# Nanobody design against a bacterial ribosomal subunit interface protein

Target, ribosomal subunit interface protein: MIIQVNTDSSIENDDSLTAHVESVVEKALGRFSEKITRVEVHLHDENAHKPGDHDKRCVLEVRLAGLQPQAVTEHADTAHKSIAGACDKMKSLLDSLLGRLNKH

Starting nanobody, numbered sequentially: EVQLVESGGGVVQPGRSLRLSCAASGFSIRDYYMHWVRQAPGKGLEWIGNIGPLGNTYYNPSLKSLVTISRDDSTNTLYLQMNSLRAEDTAIYYCARSLIQIGLDLDEAGMDYWGKGTLVTVSS

Structure prediction before any mutation:
């Protein structure tokens, strides 16, 4: 599966962030790799211009072979936590969605 | 608490345009799939389209050229622009929220919150 990391201008998208995202996504979603054609990770700093409250938003979109794409959103106080939470939500969503389609 | 309130309905002449609004509270609309659905008198629900967390829009193919869905994240408001209205567009228009992408095969159970609807009547 192809993993793409996108950030807004307020979050630096360096090699360390990309490697972390790829590792977390592979660990969470790797068992779905035959169904997933692409994973897009979108990171935003919701409070980039507002000191105090830390609000990182991760939108995780998976493109599935033969199915509509699915996206989940997670907010957390750090980018790492938002990525991990979004992966957990997507794992649960795919377990449920693909389980119903396969009846297994 | 989650609330969805549609507005902008009313009586409109054929051929005119109309923009409906859906004001959301209790959640951020940018975090969910937000839908427009309509019900003509004596008919079932018809899915119009949605906008997802990445801002991508998806439409019922039979309506795609007639409608545009957008949102304003700063006011937490969903919009439906309808053009070249005809009598067959007379319906109650609902906004709804879902956690998953659903579309032409409308699954009412997949939508966890619905507005009360706004009536659009297309009449001369």
């Amino acid at each position: 599966m192809i993993i793409q990391v996108n950030t807004d201008s307020s979050i630096e998208n360096d090699d360390s962030l990309t490697a972390h995202v790829e590792s977390v996504v592979e660990k969470a979603l790797g068992r779905f790799s035959e169904k997933i054609t692409r994973v897009e990770v979108h990171l935003h700093d919701e409070n980039a211009h507002k000191p105090g409250d830390h609000d990182k938003r991760c939108v995780l979109e998976v493109r599935l072979a033969g199915l509509q794409p699915q996206a989940v959103t997670e907010h957390a106080d750090t980018a790492h936590k938002s990525i991990a939470g979004a992966c957990d939500k997507m794992k649960s969503l795919l377990d449920s969605l693909l389980g119903r389609l396969n009846k297994h | 608490e989650v609330q969805l309130v549609e507005s902008g309905g009313g009586v409109v002449q054929p051929g005119r345009s109309l923009r409906l609004s859906c004001a959301a509270s209790g959640f951020s609309i940018r975090d969910y799939y937000m839908h427009w659905v309509r019900q003509a008198p004596g008919k079932g629900l018809e899915w119009i389209g949605n906008i997802g967390p990445l801002g991508n829009t998806y439409y019922n193919p039979s309506l795609k050229s007639l409608v545009t869905i957008s949102r304003d994240d700063s006011t937490n408001t969903l919009y439906l622009q309808m053009n070249s209205l005809r009598a067959e567009d007379t319906a109650i228009y609902y906004c709804a929220r879902s956690l998953i992408q659903i579309g032409l095969d409308l699954d009412e159970a997949g939508m966890d919150y619905w507005g009360k609807g706004t009536l659009v009547t297309v009449s001369s």

Every structure and binding outcome here comes from computation rather than experiment.

## R30E+L54K

Changing the binder's R30 in CDR1 and L54 in CDR2 is expected to hurt greatly. In the starting design, our first baseline, R30 forms a salt bridge with target E46, and L54 rests on target H42, V59 and E61. The variant has no reliable pose. Charge repulsion and lost hydrophobic packing are both plausible causes.

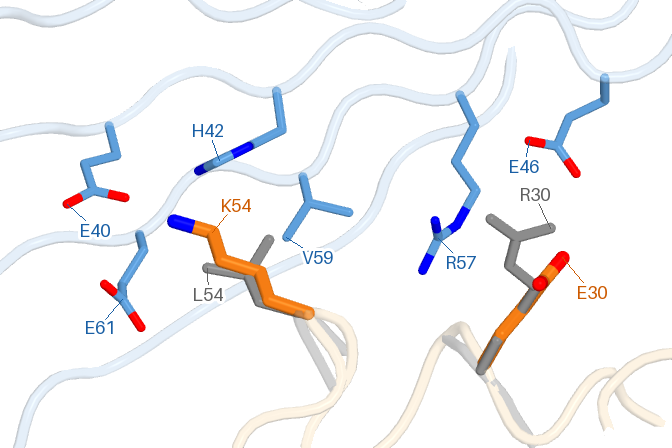
R30E+L54K overlaid on the earlier pose, with old side chains gray, new ones orange, and target residues, including H42, E46 and V59, blue. In every panel, a dashed line is a polar contact in that particular model; some don't hold up in repeat predictions, and the text doesn't count them.

## N56L+Q101Y

This design is predicted to bind far more weakly. Binder N56 in CDR2 only grazes target E61, while Q101 in CDR3 lies against target Q68 and makes a backbone hydrogen bond to Q70. Tyrosine may be too bulky there, but without a dependable pose the cause stays open.

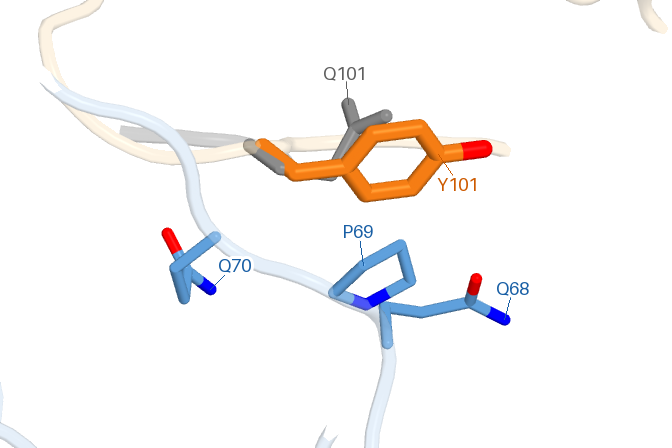
Q101Y beside target Q68, P69 and Q70.

## Q101N+A109D

These CDR3 changes come out ahead in the prediction and enter the baseline. N101 keeps the bond to target Q70 and trades packing against Q68 for a hydrogen bond to P69's backbone. The shorter amide may fit this loop better. Binder position 109 makes no lasting contact either way, though its new charge could contribute.

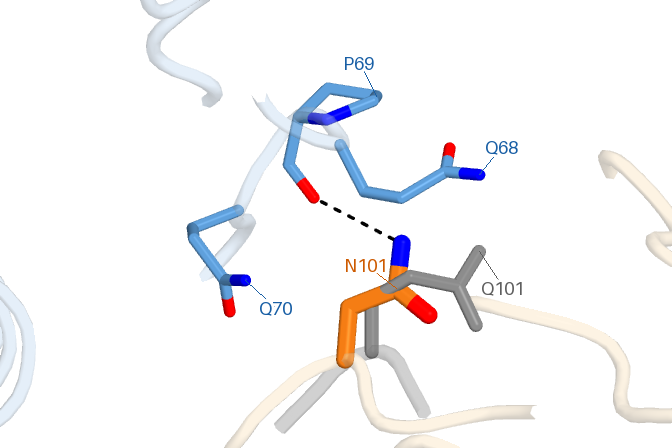
Q101N with target Q68, P69 and Q70.

## I100V+N101Q

Predicted affinity is lower with this pair, so the baseline stands. Valine at binder position 100 still touches target L93, while glutamine returns to target Q68 and gives up the P69 bond. That loss is a plausible cause, although the smaller valine may matter too.

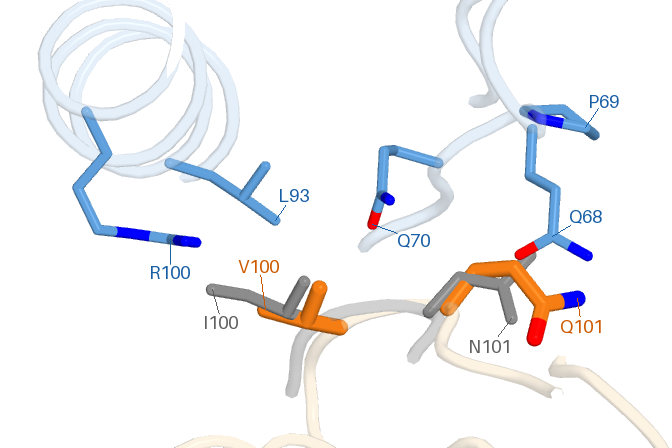
I100V+N101Q near target Q68, P69, Q70 and L93.

## Y33T+I100E

Together, these changes are expected to hurt. Binder Y33 in CDR1 packs against target A71 and bonds to its backbone, whereas threonine hardly reaches it. E100 leaves target L93 for a salt bridge with K89.

The pose shifts, gaining contacts with target E61 and P69 but losing N101's hydrogen bonds and a salt bridge from binder D107 to target R100. The gains apparently cannot repay the losses.

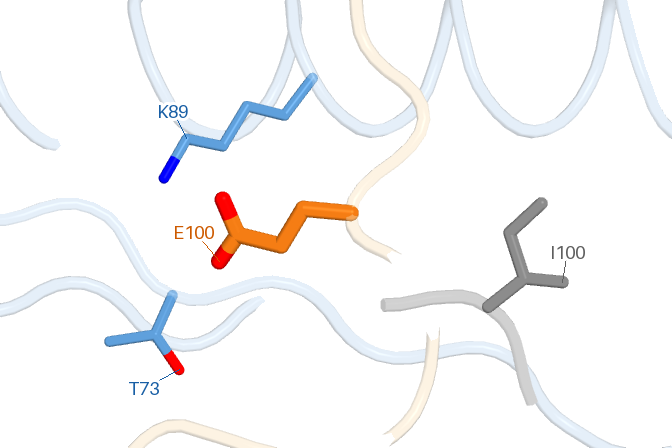
I100E near target T73 and K89, with the old binder overlaid on the new pose.

## D31P+Y33N

This CDR1 pair falls far behind in the prediction. Baseline D31 pairs with target R57 and hydrogen bonds to T73 and H75, while Y33 holds target A71. The variant cannot be placed confidently. Proline lacks both a charge and a backbone NH, and asparagine lacks tyrosine's reach, so either could be responsible.

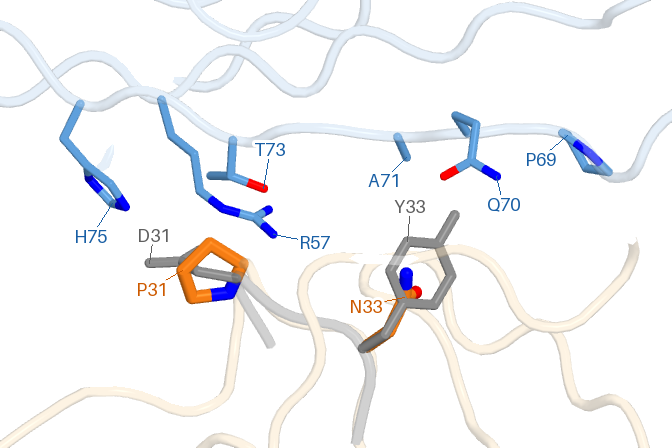
D31P+Y33N overlaid on the earlier pose, near target R57, A71, T73 and H75.

## I100L+G110L

With these CDR3 leucines, the design is predicted to bind more tightly and becomes the baseline. L100 meets target L93, as isoleucine does. L110 lies against target R100, where glycine offers no stable contact. Arginine's long hydrocarbon stem can support such packing, which may explain the gain, though the two effects are not separated.

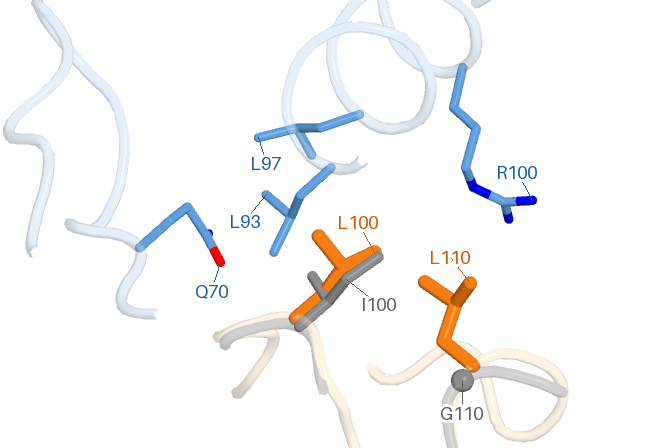
I100L+G110L with target Q70, L93, L97 and R100.

## N101Q+D109A

Restoring these starting residues lowers predicted affinity. Q101 again exchanges the bond to target P69 for packing against Q68, and position 109 still has no steady partner. Binder P53 gains a backbone bond to target R57, but D107 loses its bridge to target R100. The baseline keeps N101 and D109.

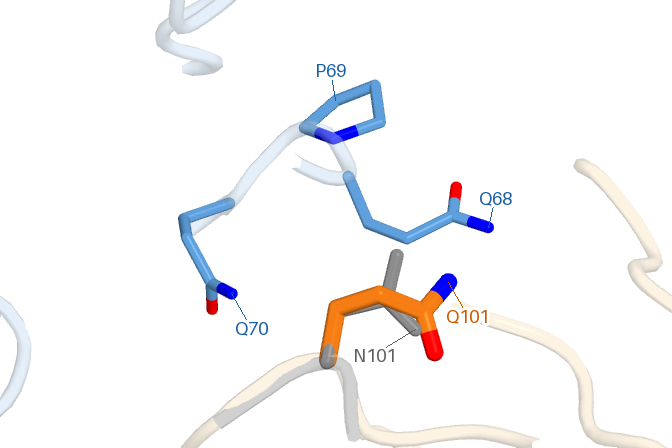
N101Q beside target Q68, P69 and Q70.

## N101Q+L110G

Here predicted affinity is much lower. The bond to target P69 and the packing against target R100 both disappear, as do binder D107's bridge and D31's backbone bond to target T73. Binder P53 again gains its bond to R57. The steeper fall than with N101Q+D109A suggests that L110 is valuable.

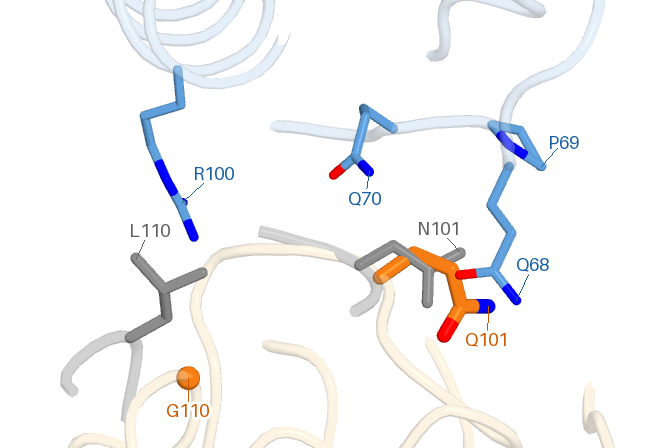
N101Q+L110G near target Q68, P69, Q70 and R100.

## D31A

On its own, D31A is expected to hurt badly. Alanine still touches target T73, but the R57 salt bridge and the hydrogen bonds to T73 and H75 vanish. Neighbouring binder R30 also loses its backbone bond to R57. Packing alone seems a poor substitute for this polar network.

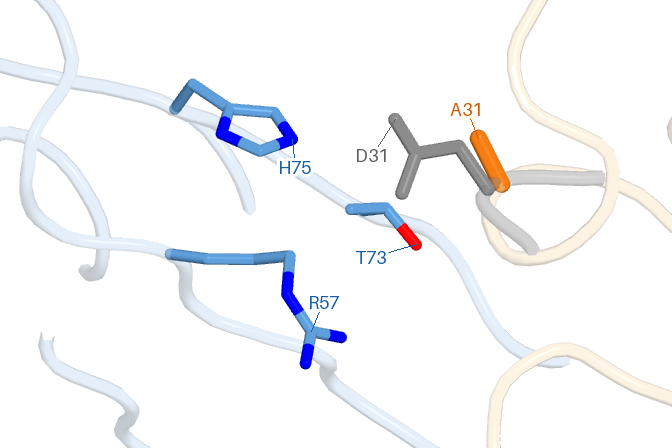
D31A with target R57, T73 and H75.

## D31R+L100I

The prediction puts this design far behind, with no trustworthy pose. Isoleucine at binder position 100 reaches target L93 in earlier designs, so suspicion falls mainly on R31, which would bring a positive charge to target R57 in place of its acidic partner.

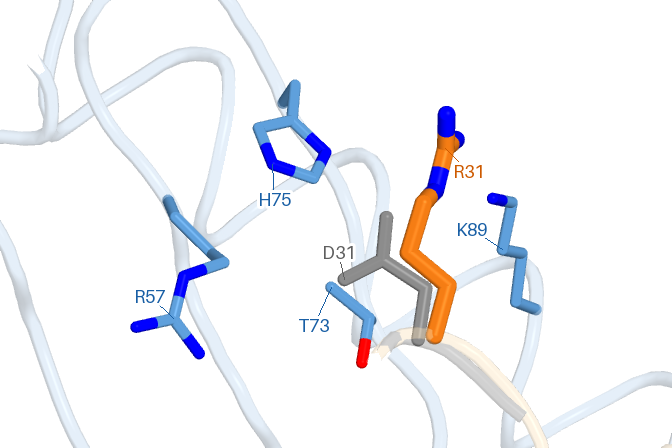
D31R near target R57, T73, H75 and K89.

## R30T+L54Y

Much weaker binding is predicted for this pair, and its placement is uncertain. Threonine cannot reproduce R30's salt bridge with target E46, and tyrosine may crowd leucine's site on target H42, V59 and E61. The two positions again change together, so neither can be singled out.

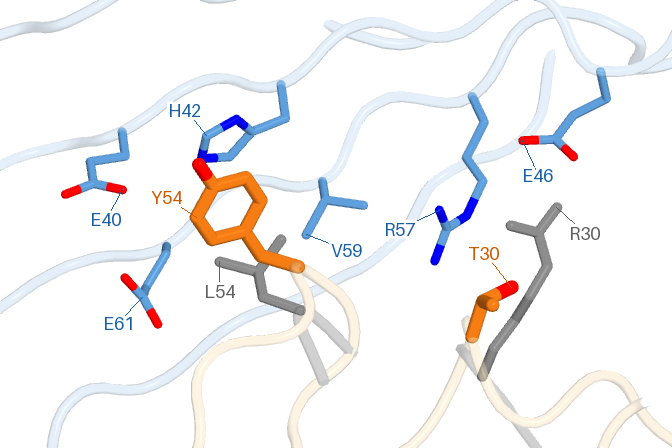
R30T+L54Y near target H42, E46, R57, V59 and E61.

## D31S

Serine at binder position 31 gives far lower predicted affinity. It only brushes target T73 and H75 and makes no bridge to R57. Read alongside D31A, this suggests that a small polar group cannot replace aspartate's charge and reach.

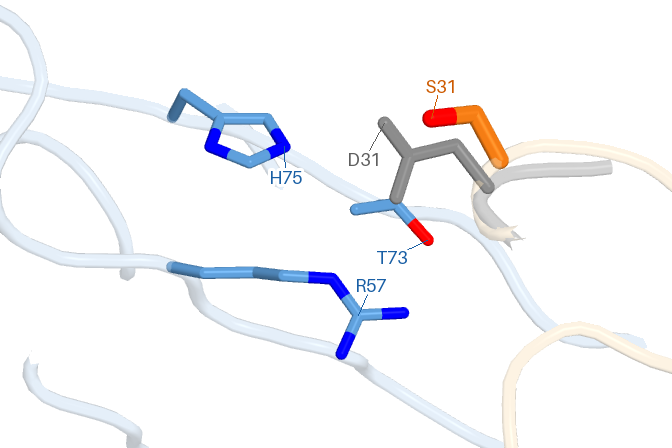
D31S beside target R57, T73 and H75.

## P53H

This CDR2 change is expected to help, and it joins the baseline. Proline simply rests on target A71. Histidine packs against A71 and V72, hydrogen bonds to T73 and A71's backbone, and makes a backbone bond to target R57. A ring that also carries polar atoms seems well suited to this strand surface.

Elsewhere, binder L100 gains contact with target L97, while D31 loses its backbone bond to T73 and Y33 its packing against A71.

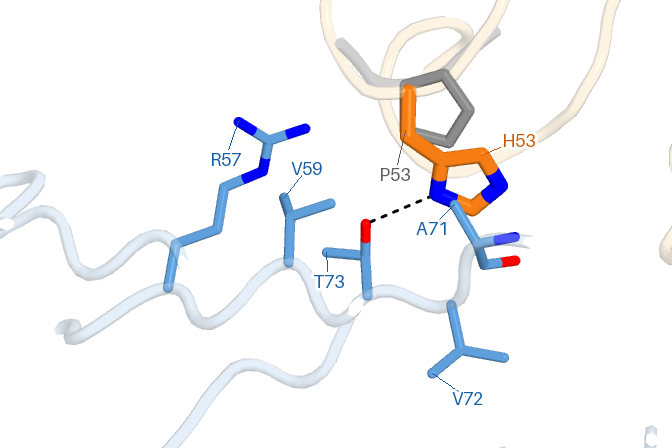
P53H with target R57, V59, A71, V72 and T73.

## Y33V+H53E

This combination is predicted to bind much more weakly. Valine loses Y33's bond to target A71, and glutamate keeps only the A71 packing out of histidine's network. New contacts from binder Y58 to target Q68 and P69, and from I102 to target L97, apparently fail to compensate.

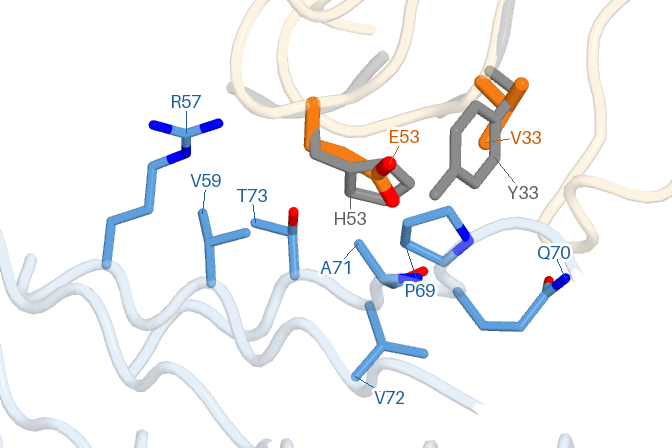
Y33V+H53E near target R57, A71, V72 and T73.

## L100V

Predicted affinity is about the same with L100V, and the baseline keeps leucine. Valine holds target L93 but no longer reaches L97, suggesting that the extra contact along this helix adds little.

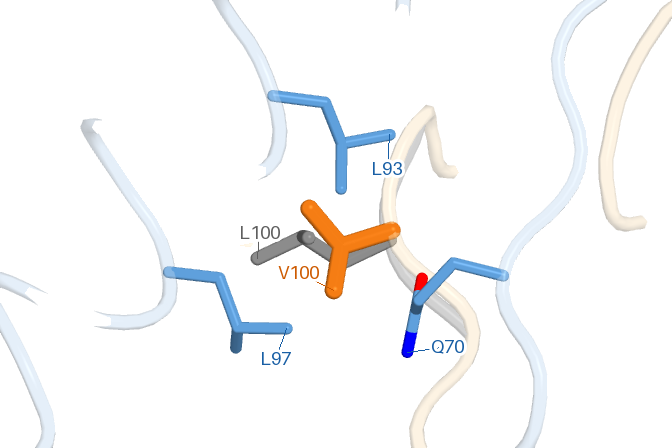
L100V with target Q70, L93 and L97.

## I102V

Trimming this CDR3 residue leaves the prediction roughly level, and the change is not kept. Neither side chain engages the target consistently, which probably explains the tolerance.

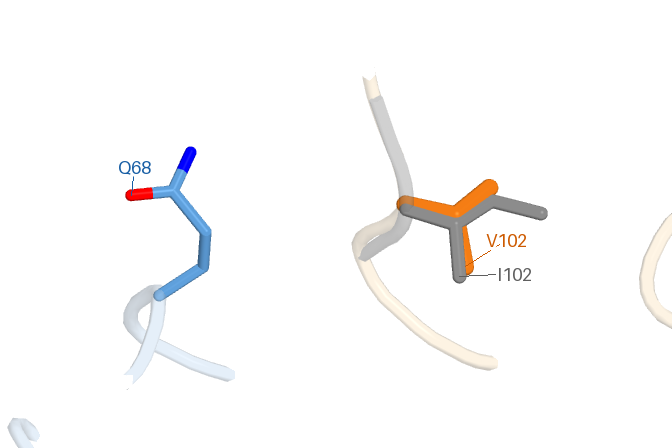
I102V beside target Q68.

## R30E+D31E

Two glutamates in CDR1 come out behind in the prediction. E30 loses the bridge to target E46 and only skims R57 and T73. E31 retains contacts with target T73 and H75 but not the R57 bridge, and binder H53 loses its bond to R57 too. Charge alone may be insufficient at position 31, although the altered neighbour clouds that reading.

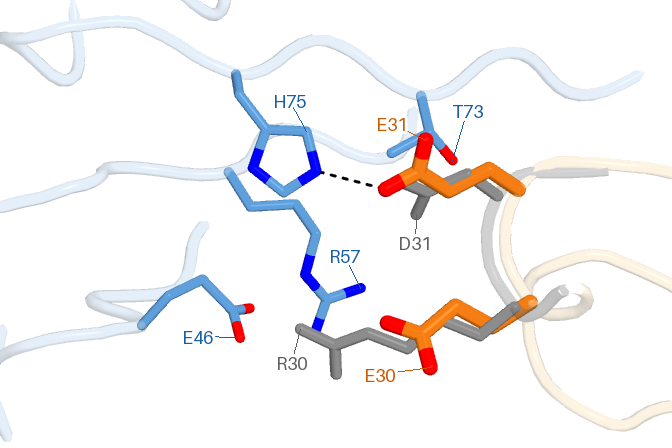
R30E+D31E near target E46, R57, T73 and H75.

## H53P+N101Q

Reverting both positions is expected to hurt greatly. Proline keeps the backbone bond to target R57 and the A71 packing, but loses the V72 contact and the hydrogen bonds to A71 and T73. Glutamine forfeits the bond to target P69, and binder L100 loses touch with target L97. These losses plausibly add up.

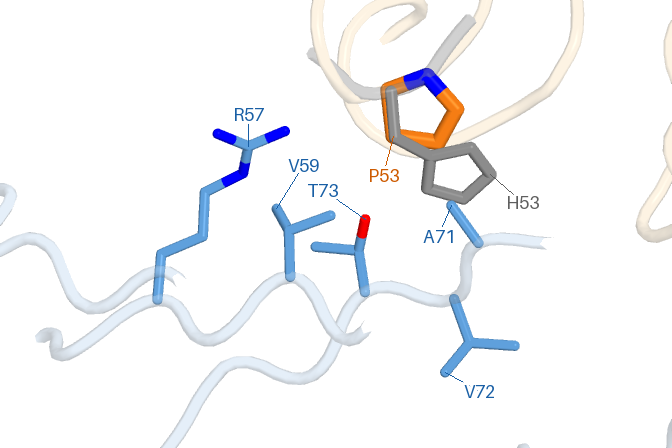
H53P with target R57, V59, A71, V72 and T73.

## What this target wants from a binder

The best design carries P53H+I100L+Q101N+A109D+G110L. It comes out far ahead of the start in the prediction, with a confidently modelled interface.

Its sequence: EVQLVESGGGVVQPGRSLRLSCAASGFSIRDYYMHWVRQAPGKGLEWIGNIGHLGNTYYNPSLKSLVTISRDDSTNTLYLQMNSLRAEDTAIYYCARSLLNIGLDLDEDLMDYWGKGTLVTVSS

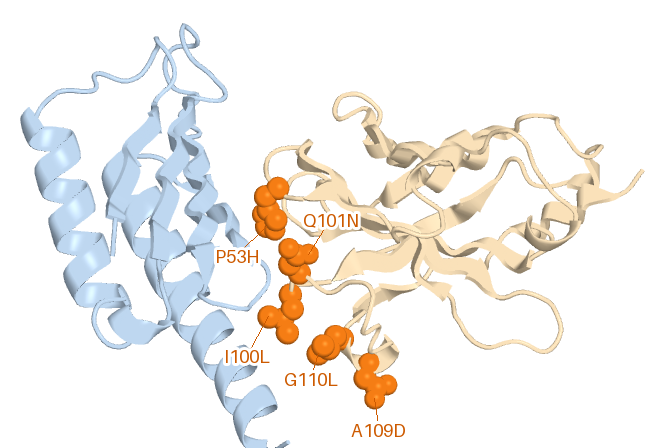
The final complex, with the target pale blue, the binder pale orange and side chains that differ from the start as orange spheres.

Along the target's strands, the predictions favor aspartate at binder position 31, facing R57 and H75, and histidine at 53, facing A71 to T73. Single changes support both choices. Paired changes also argue for keeping R30 opposite target E46, Y33 within reach of A71's backbone, and L54 on the patch around V59.

In CDR3, the predictions favor the short amide N101 at the target's P69 loop, an aliphatic residue at 100 against target L93, and L110 against target R100, which binder D107 also engages. D109 has no demonstrated role of its own, and position 102 tolerates valine.

The designs predicted to fare worse remove or reverse the charge at 31, shrink Y33, restore glutamine at 101, or put charges at the hydrophobic positions 54 and 100. Apart from position 31, these warnings rest on combined changes.